Interviewer: The target is a bacterial DUF4224 domain-containing protein: MTAIFELPLPSETLNPDEIVEITGAKTCDGQRSWLDTNRWKYHTNRAGRPIVGRMYARLKLAGIDASTLAPQGWTPDFSGIR

The starting antibody Fv is: VH: QVQLLESGAELARPGASVKLSCKASGYDFAYYPIQWVRQRPGQGLEWIGAIFPVFGATRYSQKFKGKATLTADTSSSTASMQLSSLASEDSAVYYCARGFTYLDYWGQGTSVTVSS VL: DIQMTQSPSSLSASLGGKVTITCKANQDIKKYLAWYQHKPGKGPRLLIYYASKLASGISSRFSGSGSGRDYSFSISNLEPEDAATYYCLQFYDAPTTFGGGTKLEIK

Predicted structure:
Amino acid sequence: MTAIFELPLPSETLNPDEIVEITGAKTCDGQRSWLDTNRWKYHTNRAGRPIVGRMYARLKLAGIDASTLAPQGWTPDFSGIR
Amino acid sequence: QVQLLESGAELARPGASVKLSCKASGYDFAYYPIQWVRQRPGQGLEWIGAIFPVFGATRYSQKFKGKATLTADTSSSTASMQLSSLASEDSAVYYCARGFTYLDYWGQGTSVTVSS
Amino acid sequence: DIQMTQSPSSLSASLGGKVTITCKANQDIKKYLAWYQHKPGKGPRLLIYYASKLASGISSRFSGSGSGRDYSFSISNLEPEDAATYYCLQFYDAPTTFGGGTKLEIK
Repeated sequence: MTAIFELPLPSETLNPDEIVEITGAKTCDGQRSWLDTNRWKYHTNRAGRPIVGRMYARLKLAGIDASTLAPQGWTPDFSGIR
Repeated sequence: QVQLLESGAELARPGASVKLSCKASGYDFAYYPIQWVRQRPGQGLEWIGAIFPVFGATRYSQKFKGKATLTADTSSSTASMQLSSLASEDSAVYYCARGFTYLDYWGQGTSVTVSS
Repeated sequence: DIQMTQSPSSLSASLGGKVTITCKANQDIKKYLAWYQHKPGKGPRLLIYYASKLASGISSRFSGSGSGRDYSFSISNLEPEDAATYYCLQFYDAPTTFGGGTKLEIK
């Protein structure tokens, strides 16, 4: 079982080592390039470090499209969630 | 360092089933889906489907629905494809590869020959 | 499905020369295209991804370009080891599809 799926985990975002393991890149530029070309969603902090949600990463690795999680007739604010 | 090692050549009769395996090493198997591609003699490459190892979610090309069944075993880092109801047109080399989108590492291929 | 038209289907070239292969999609694929080298008895090898990015460990003799529907792949300073079949692959939308392939012979 990978560290991403271990519980309990204290952080709602992936730590730097987890991003290195997924992307295979040690630099922020390399990590962002991997995320972009593999069509992952992420935010960038002011230092240029990619910030990836832990729940998003779990869904992505499981092959689950987060857009299918919205129930019929529910009108949530999903503007930052994919 | 990343390696995908595929199982050996298969000989089968029409109507039979075979199960091909793809053992991954050099990375965490849960971090990448495994995709399957085939090449019939004298033909180009055809995409078959993909599997996400964590929960076994699958995607299939419409042509291969009902023909191919993809599974994965994270404890052994092995993805498998079962081909059912084999016919002569299923004779091909079958490749596994890893990737969410483009495929960066590929296995060596498994030859399947279907003969009566 | 997105259809990829790859041309030429085969070509022959001299050592030290340069060749160019093209792939045309039937819709905009926004640079989500990769190029592979395939030799008999081996698995395909990734050369170029995202239209122009060189894969790790791949010689800079290989290059790619293009956008929209039209993409090109080139090999410069041809070596005997470059004899192979080359494929483009689009990864913009499912199902993933390949070009028909280009067989390159070195004379």

Where do they meet?

Designer: Mainly around target Glu21 and Ile22, Trp34 to Trp40, and Leu61 to Gly63. Antibody residues are marked heavy or light, the rest are the target's, and numbering is sequential along each chain. All structures and binding changes here are computed, not measured.

Interviewer: What does heavy Y31G + F100K do?

Designer: Heavy Tyr31 hydrogen-bonds to Glu21 and touches Thr2, Ile22 and Leu61; heavy Phe100 meets Trp34, Trp40 and Leu61. The variant ranks worse, with no reliable pose. Losing both rings probably costs hydrophobic packing.

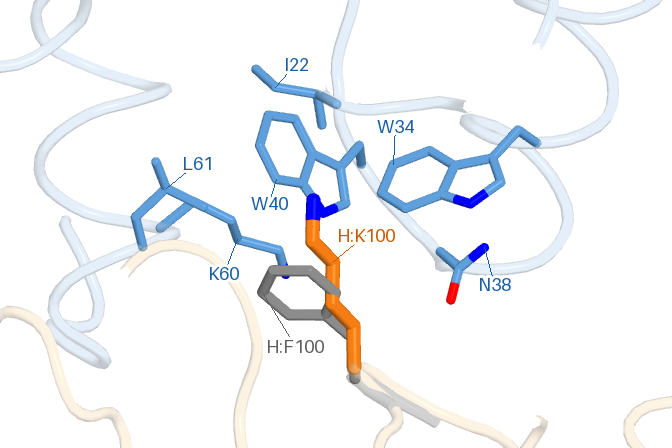
Heavy F100K overlaid on the earlier pose near Trp34 and Trp40, with the old side chain gray, the new orange and target residues blue. Throughout, dashed lines are the polar contacts of just the one model drawn; the text counts only contacts that most of the models share.

Interviewer: And heavy Y31R + F55I + T101Q?

Designer: Besides heavy Tyr31, this replaces heavy Phe55, against Ala62, and heavy Thr101, hydrogen-bonded to Asn38 and the Thr37 backbone. Computed binding goes down. The pose is uncertain, leaving the cause unclear.

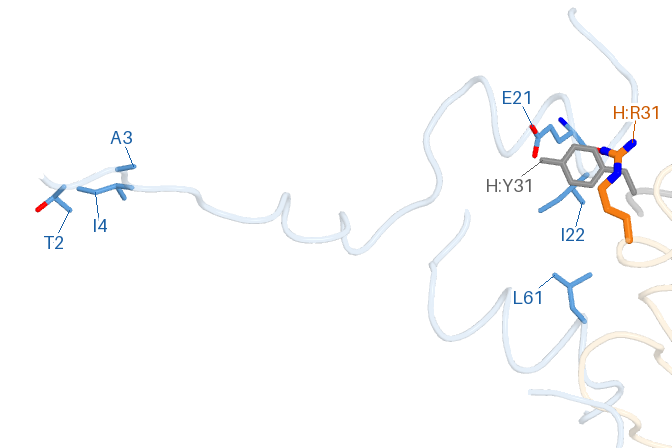
Heavy Y31R near Glu21, Ile22 and Leu61.

Interviewer: How about heavy D28N + light Y50R?

Designer: Heavy Asp28 grazes Thr2, and light Tyr50 rests on Thr37. This ranks better and becomes the running best. Heavy Asn28 packs against Thr2 and light Arg50 against Thr37, though two hydrogen bonds to Thr37 disappear. Shedding negative charge and adding positive may suit nearby Glu21 and Asp36.

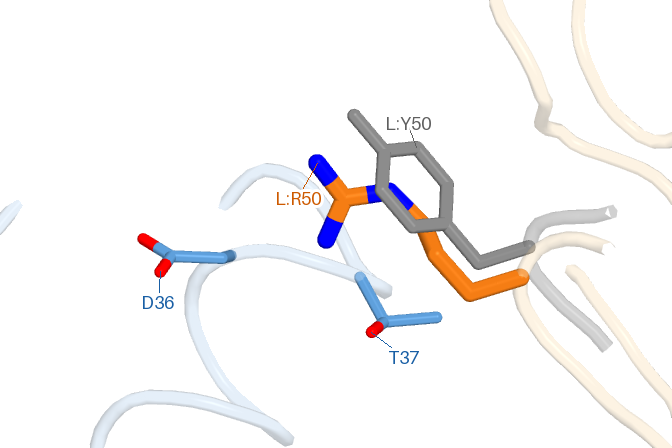
Light Y50R beside Asp36 and Thr37.

Interviewer: What about light R50Y + F91Y?

Designer: Both old residues touch Thr37, and the light Phe91 backbone bonds to Arg39. Computed binding drops sharply, with no dependable pose. Beyond the lost charge, the added hydroxyl may fit poorly.

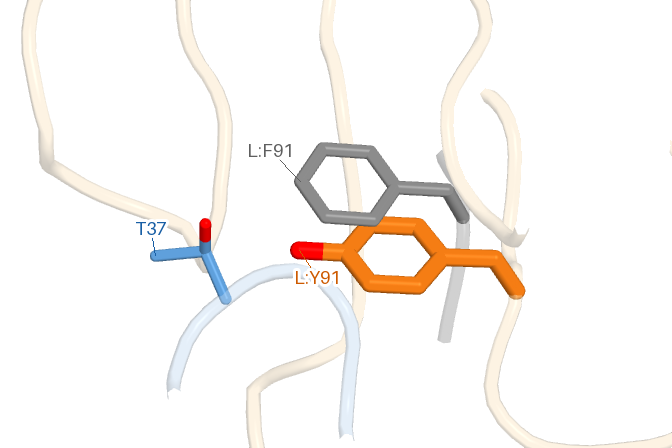
Light F91Y beside Thr37.

Interviewer: Heavy F55S + light Y32A + light Y49H?

Designer: Heavy Phe55 covers Ala62, light Tyr32 meets Thr37 and Arg39, and light Tyr49 brushes Ser33 and Thr37. The variant ranks far worse and its placement is unresolved. Smaller side chains plausibly sacrifice packing on both flanks.

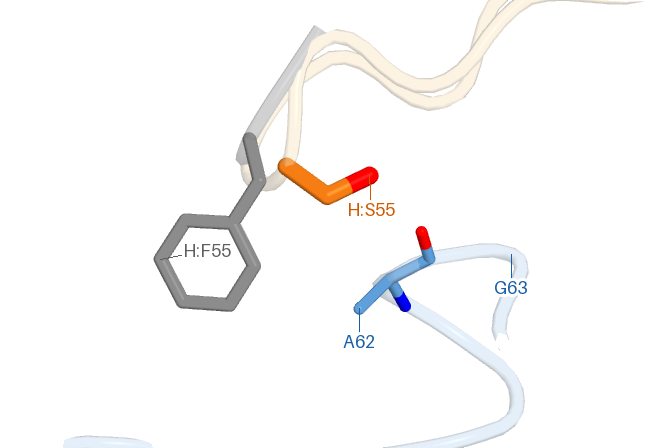
Heavy F55S overlaid on the earlier pose near Ala62 and Gly63.

Interviewer: What happens with heavy Y31W + F52K?

Designer: Heavy Tyr31 lies against Thr2, Ile4, Glu21, Ile22 and Leu61; heavy Phe52 covers Ala62 and Gly63. The modelled interaction gets much weaker. Both newcomers make hydrogen bonds, to Thr2 and the Lys60 backbone respectively, but the pose shifts. Heavy Tyr32 and Arg59 lose bonds to Trp34 and Gly63, which may outweigh the gains.

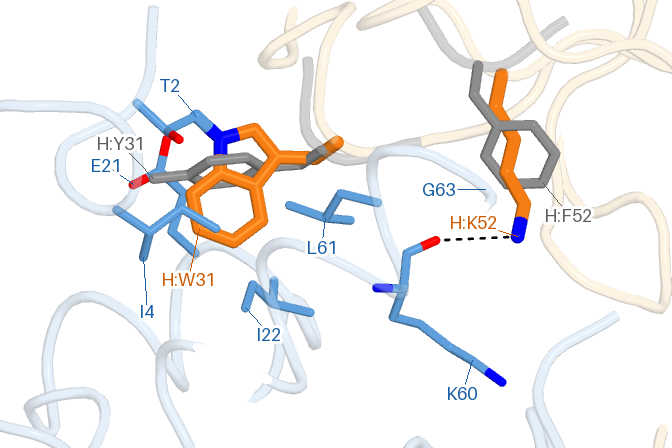
Heavy Y31W + F52K near Thr2, Ile22, Lys60 and Gly63.

Interviewer: And heavy N28H + Y32M + Y102E?

Designer: Heavy Asn28 touches Thr2, heavy Tyr32 hydrogen-bonds to Trp34 and the Ile22 backbone, and heavy Tyr102 sits against Thr37. The combination is predicted to be strongly deleterious. No credible pose emerges, but methionine cannot replace the tyrosine hydroxyl.

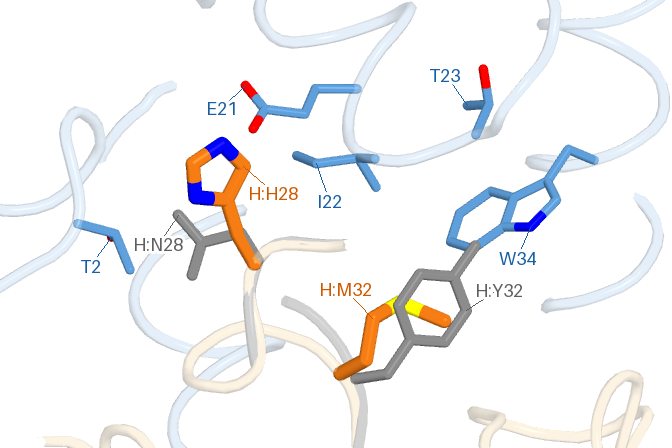
Heavy Y32M + N28H overlaid on the earlier pose near Thr2, Ile22 and Trp34.

Interviewer: How does light K31N + R50Y fare?

Designer: Light Lys31 has no consistent contact, while light Arg50 touches Thr37. Computed binding goes down. Light Asn31 stays clear and light Tyr50 meets Thr37; some hydrogen bonds return while packing elsewhere is lost. This hints that the arginine helps, although two positive charges leave together.

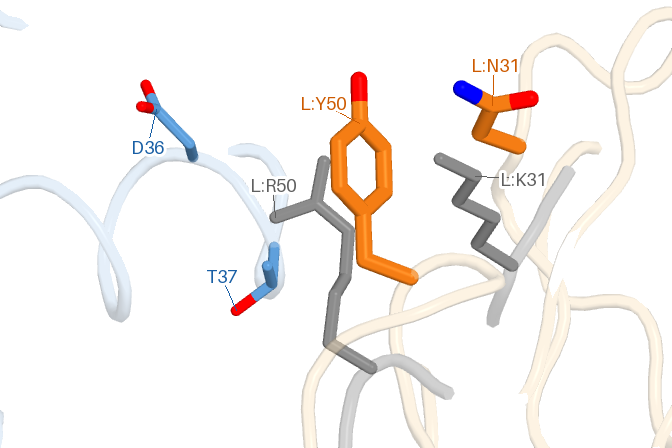
Light R50Y + K31N with Asp36 and Thr37.

Interviewer: Heavy R59V + heavy Y102S + light Y32D?

Designer: Heavy Arg59 bonds to the Gly63 backbone, both tyrosines touch Thr37, and the light one also meets Arg39. The trial ranks far worse, without a trustworthy pose. Valine cannot supply that bond, and aspartate may repel Asp36.

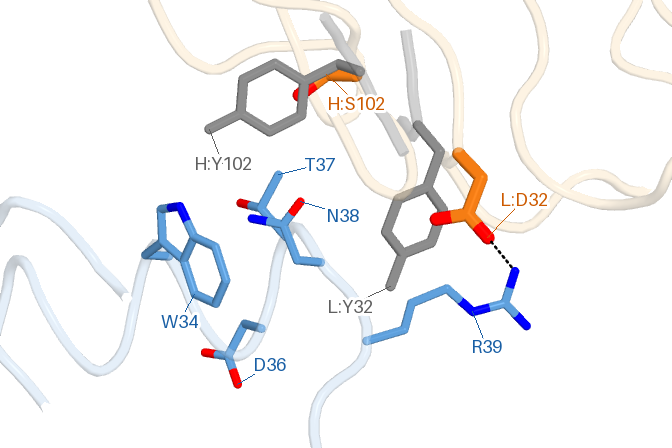
Light Y32D + heavy Y102S near Asp36, Thr37 and Arg39.

Interviewer: What of heavy Y32R + heavy F100V + light Y92N?

Designer: Heavy Tyr32 bridges Ile22 and Trp34, heavy Phe100 contacts both tryptophans and Leu61, and the light Tyr92 backbone bonds to Arg39. These replacements are predicted to weaken binding. The pose moves and light Asn92 adds a bond to Arg39, but heavy Arg32 lacks the Trp34 bond and heavy Val100 misses Trp40 and Leu61. Poorer contact with the tryptophans may be responsible.

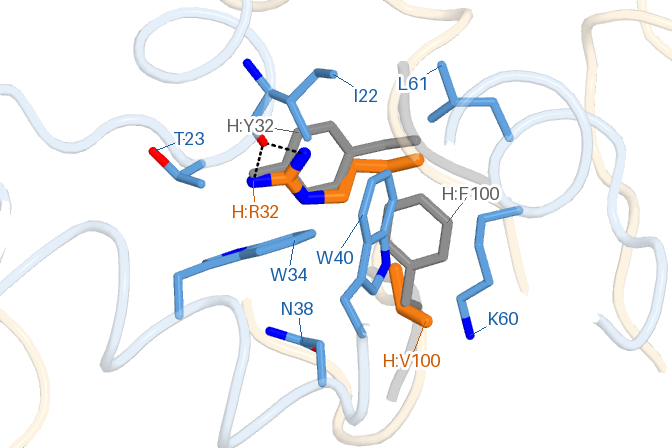
Heavy F100V + Y32R near Ile22, Trp34 and Trp40.

Interviewer: And heavy F52L + heavy Y102E + light Y92T?

Designer: The old residues meet Ala62 and Gly63, Thr37, and Arg39, respectively. Computed binding falls steeply, and the pose is unsettled. Glutamate may be unwelcome on this Asp36-bearing stretch, though it isn't isolated.

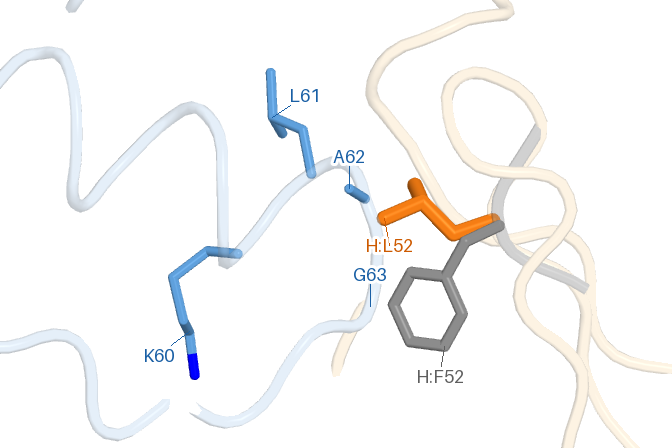
Heavy F52L overlaid on the earlier pose near Ala62 and Gly63.

Interviewer: What about light Y92T alone?

Designer: Light Tyr92 holds Arg39 through its backbone. The replacement is predicted to be neutral, so the running best stays. Threonine keeps that bond, suggesting the previous loss comes from the heavy replacements.

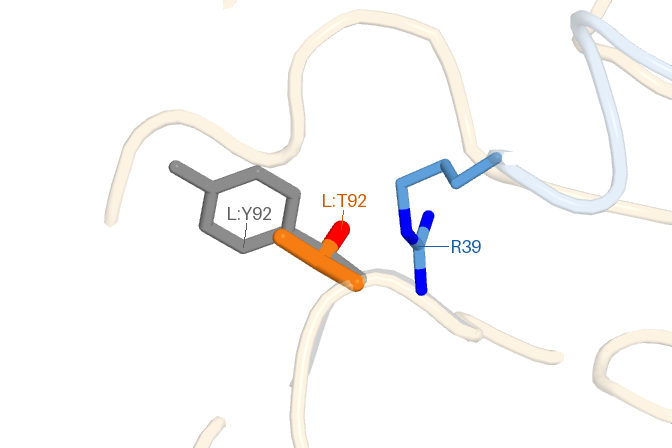
Light Y92T beside Arg39.

Interviewer: Heavy Y31N + heavy F100H + light Y49F?

Designer: Heavy Tyr31 covers the patch around Ile22, heavy Phe100 meets the tryptophans and Leu61, and light Tyr49 skims Ser33 and Thr37. The modelled interaction gets stronger, and all three carry forward. Heavy Asn31 hydrogen-bonds to Glu21, heavy His100 packs on Trp34, Asn38 and Trp40, and light Phe49 settles against Thr37. A polar ring may suit that mixed pocket, but the credit can't be divided.

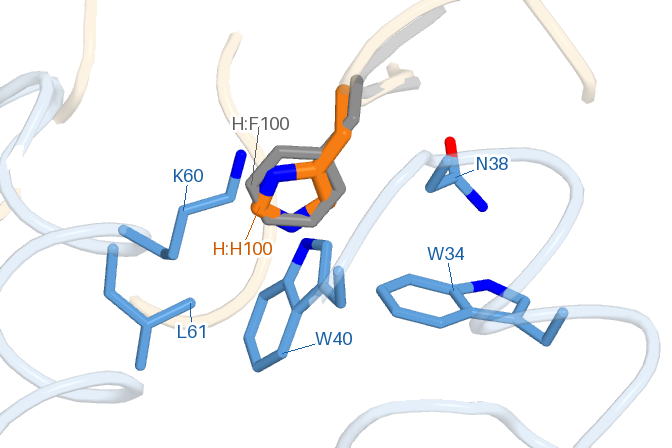
Heavy F100H among Trp34, Asn38 and Trp40.

Interviewer: What does heavy Y32I do?

Designer: Heavy Tyr32 packs on Trp34 and hydrogen-bonds to it and the Ile22 backbone. This single replacement ranks far worse. Isoleucine makes no lasting contact, the pose shifts, and heavy Asn31 loses Glu21 and Ile22. The ring and hydroxyl apparently anchor this loop.

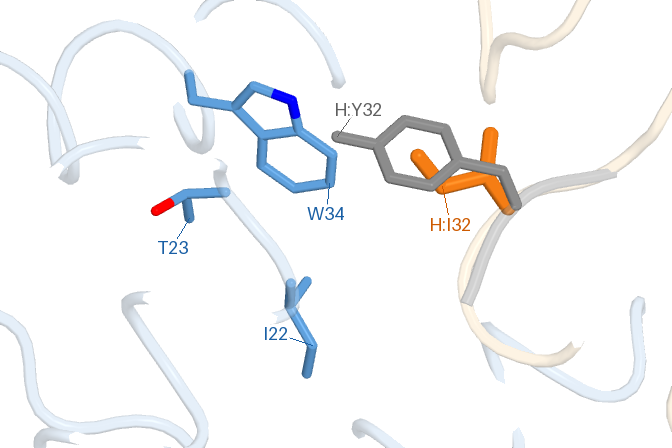
Heavy Y32I near Ile22 and Trp34.

Interviewer: And heavy Y102L?

Designer: Heavy Tyr102 leans on Thr37. The replacement is predicted to be beneficial and joins the running best. Leucine keeps that contact, and heavy Thr101 regains its bond to the Thr37 backbone, though heavy Asn31 loses its Glu21 bond. The smaller side chain may let the loop seat better.

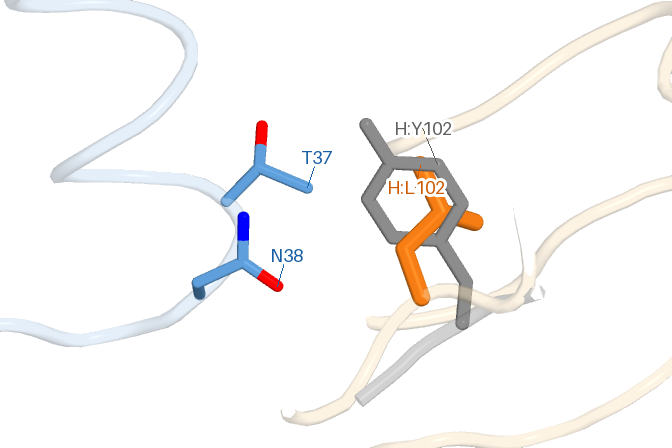
Heavy Y102L near Thr37 and Asn38.

Interviewer: How about heavy T101V + light Y92V?

Designer: Heavy Thr101 hydrogen-bonds to Thr37 and Asn38, and the light Tyr92 backbone to Arg39. Computed binding is about unchanged, so neither is kept. The valines retain their backbone bonds to Asn38 and Arg39, and heavy Val101 still packs on Asn38. The threonine hydroxyl seems dispensable.

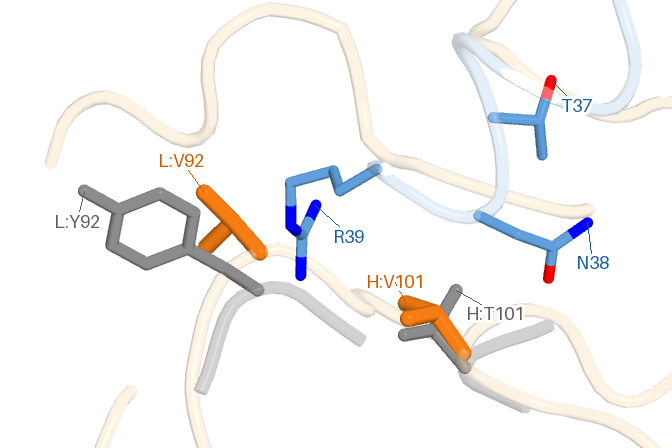
Heavy T101V + light Y92V near Thr37, Asn38 and Arg39.

Interviewer: And heavy L102I + light Y32R?

Designer: Heavy Leu102 touches Thr37; light Tyr32 packs on Thr37 and Arg39 and bonds to the Asp36 backbone. The pair is predicted to weaken binding greatly. Isoleucine still meets Thr37, and light Arg32 bonds to the Asp36 and Thr37 backbones but sits close to Arg39. Charge repulsion is a likely contributor.

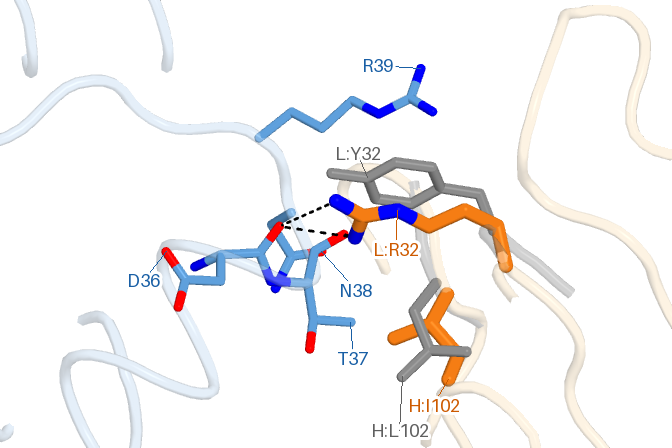
Light Y32R + heavy L102I near Asp36, Thr37 and Arg39.

Interviewer: Which design is best overall?

Designer: The one with heavy D28N + Y31N + F100H + Y102L and light Y49F + Y50R. It ranks far better than the start, with moderate confidence in its predicted interface.

Its sequence is: VH: QVQLLESGAELARPGASVKLSCKASGYNFANYPIQWVRQRPGQGLEWIGAIFPVFGATRYSQKFKGKATLTADTSSSTASMQLSSLASEDSAVYYCARGHTLLDYWGQGTSVTVSS VL: DIQMTQSPSSLSASLGGKVTITCKANQDIKKYLAWYQHKPGKGPRLLIFRASKLASGISSRFSGSGSGRDYSFSISNLEPEDAATYYCLQFYDAPTTFGGGTKLEIK

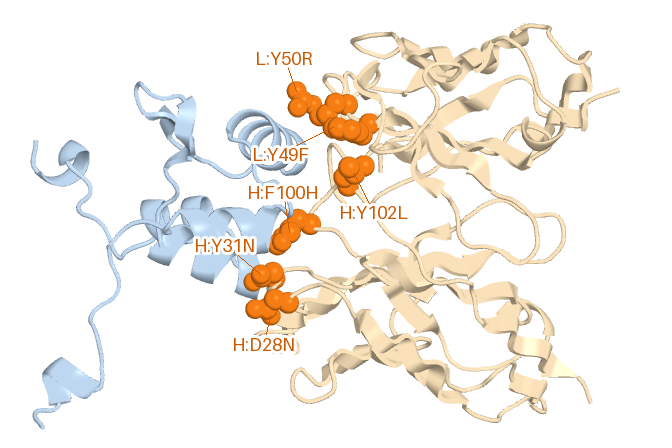
The final complex, target pale blue and binder pale orange, with changed side chains as orange spheres.

Interviewer: So what does this target want from a binder?

Designer: The predictions most clearly favor tyrosine at heavy 32, bridging Ile22 and Trp34, and leucine over tyrosine at heavy 102, against Thr37. Light 92 tolerates different side chains, probably because its backbone makes the contact, and heavy 101 seems to accept threonine or valine.

From combined replacements, and so less certainly, they favor asparagines at heavy 28 and 31 by Glu21 and Ile22, a ring such as histidine at heavy 100 against the tryptophans, and arginine at light 50 near Asp36. They also favor aromatics at light 32, 49 and 91 around Thr37, with heavy Phe52, Phe55 and Arg59 holding Ala62 and Gly63.

They argue against stripping out those rings, putting acids near Asp36 and Thr37, or placing positive charge beside Arg39.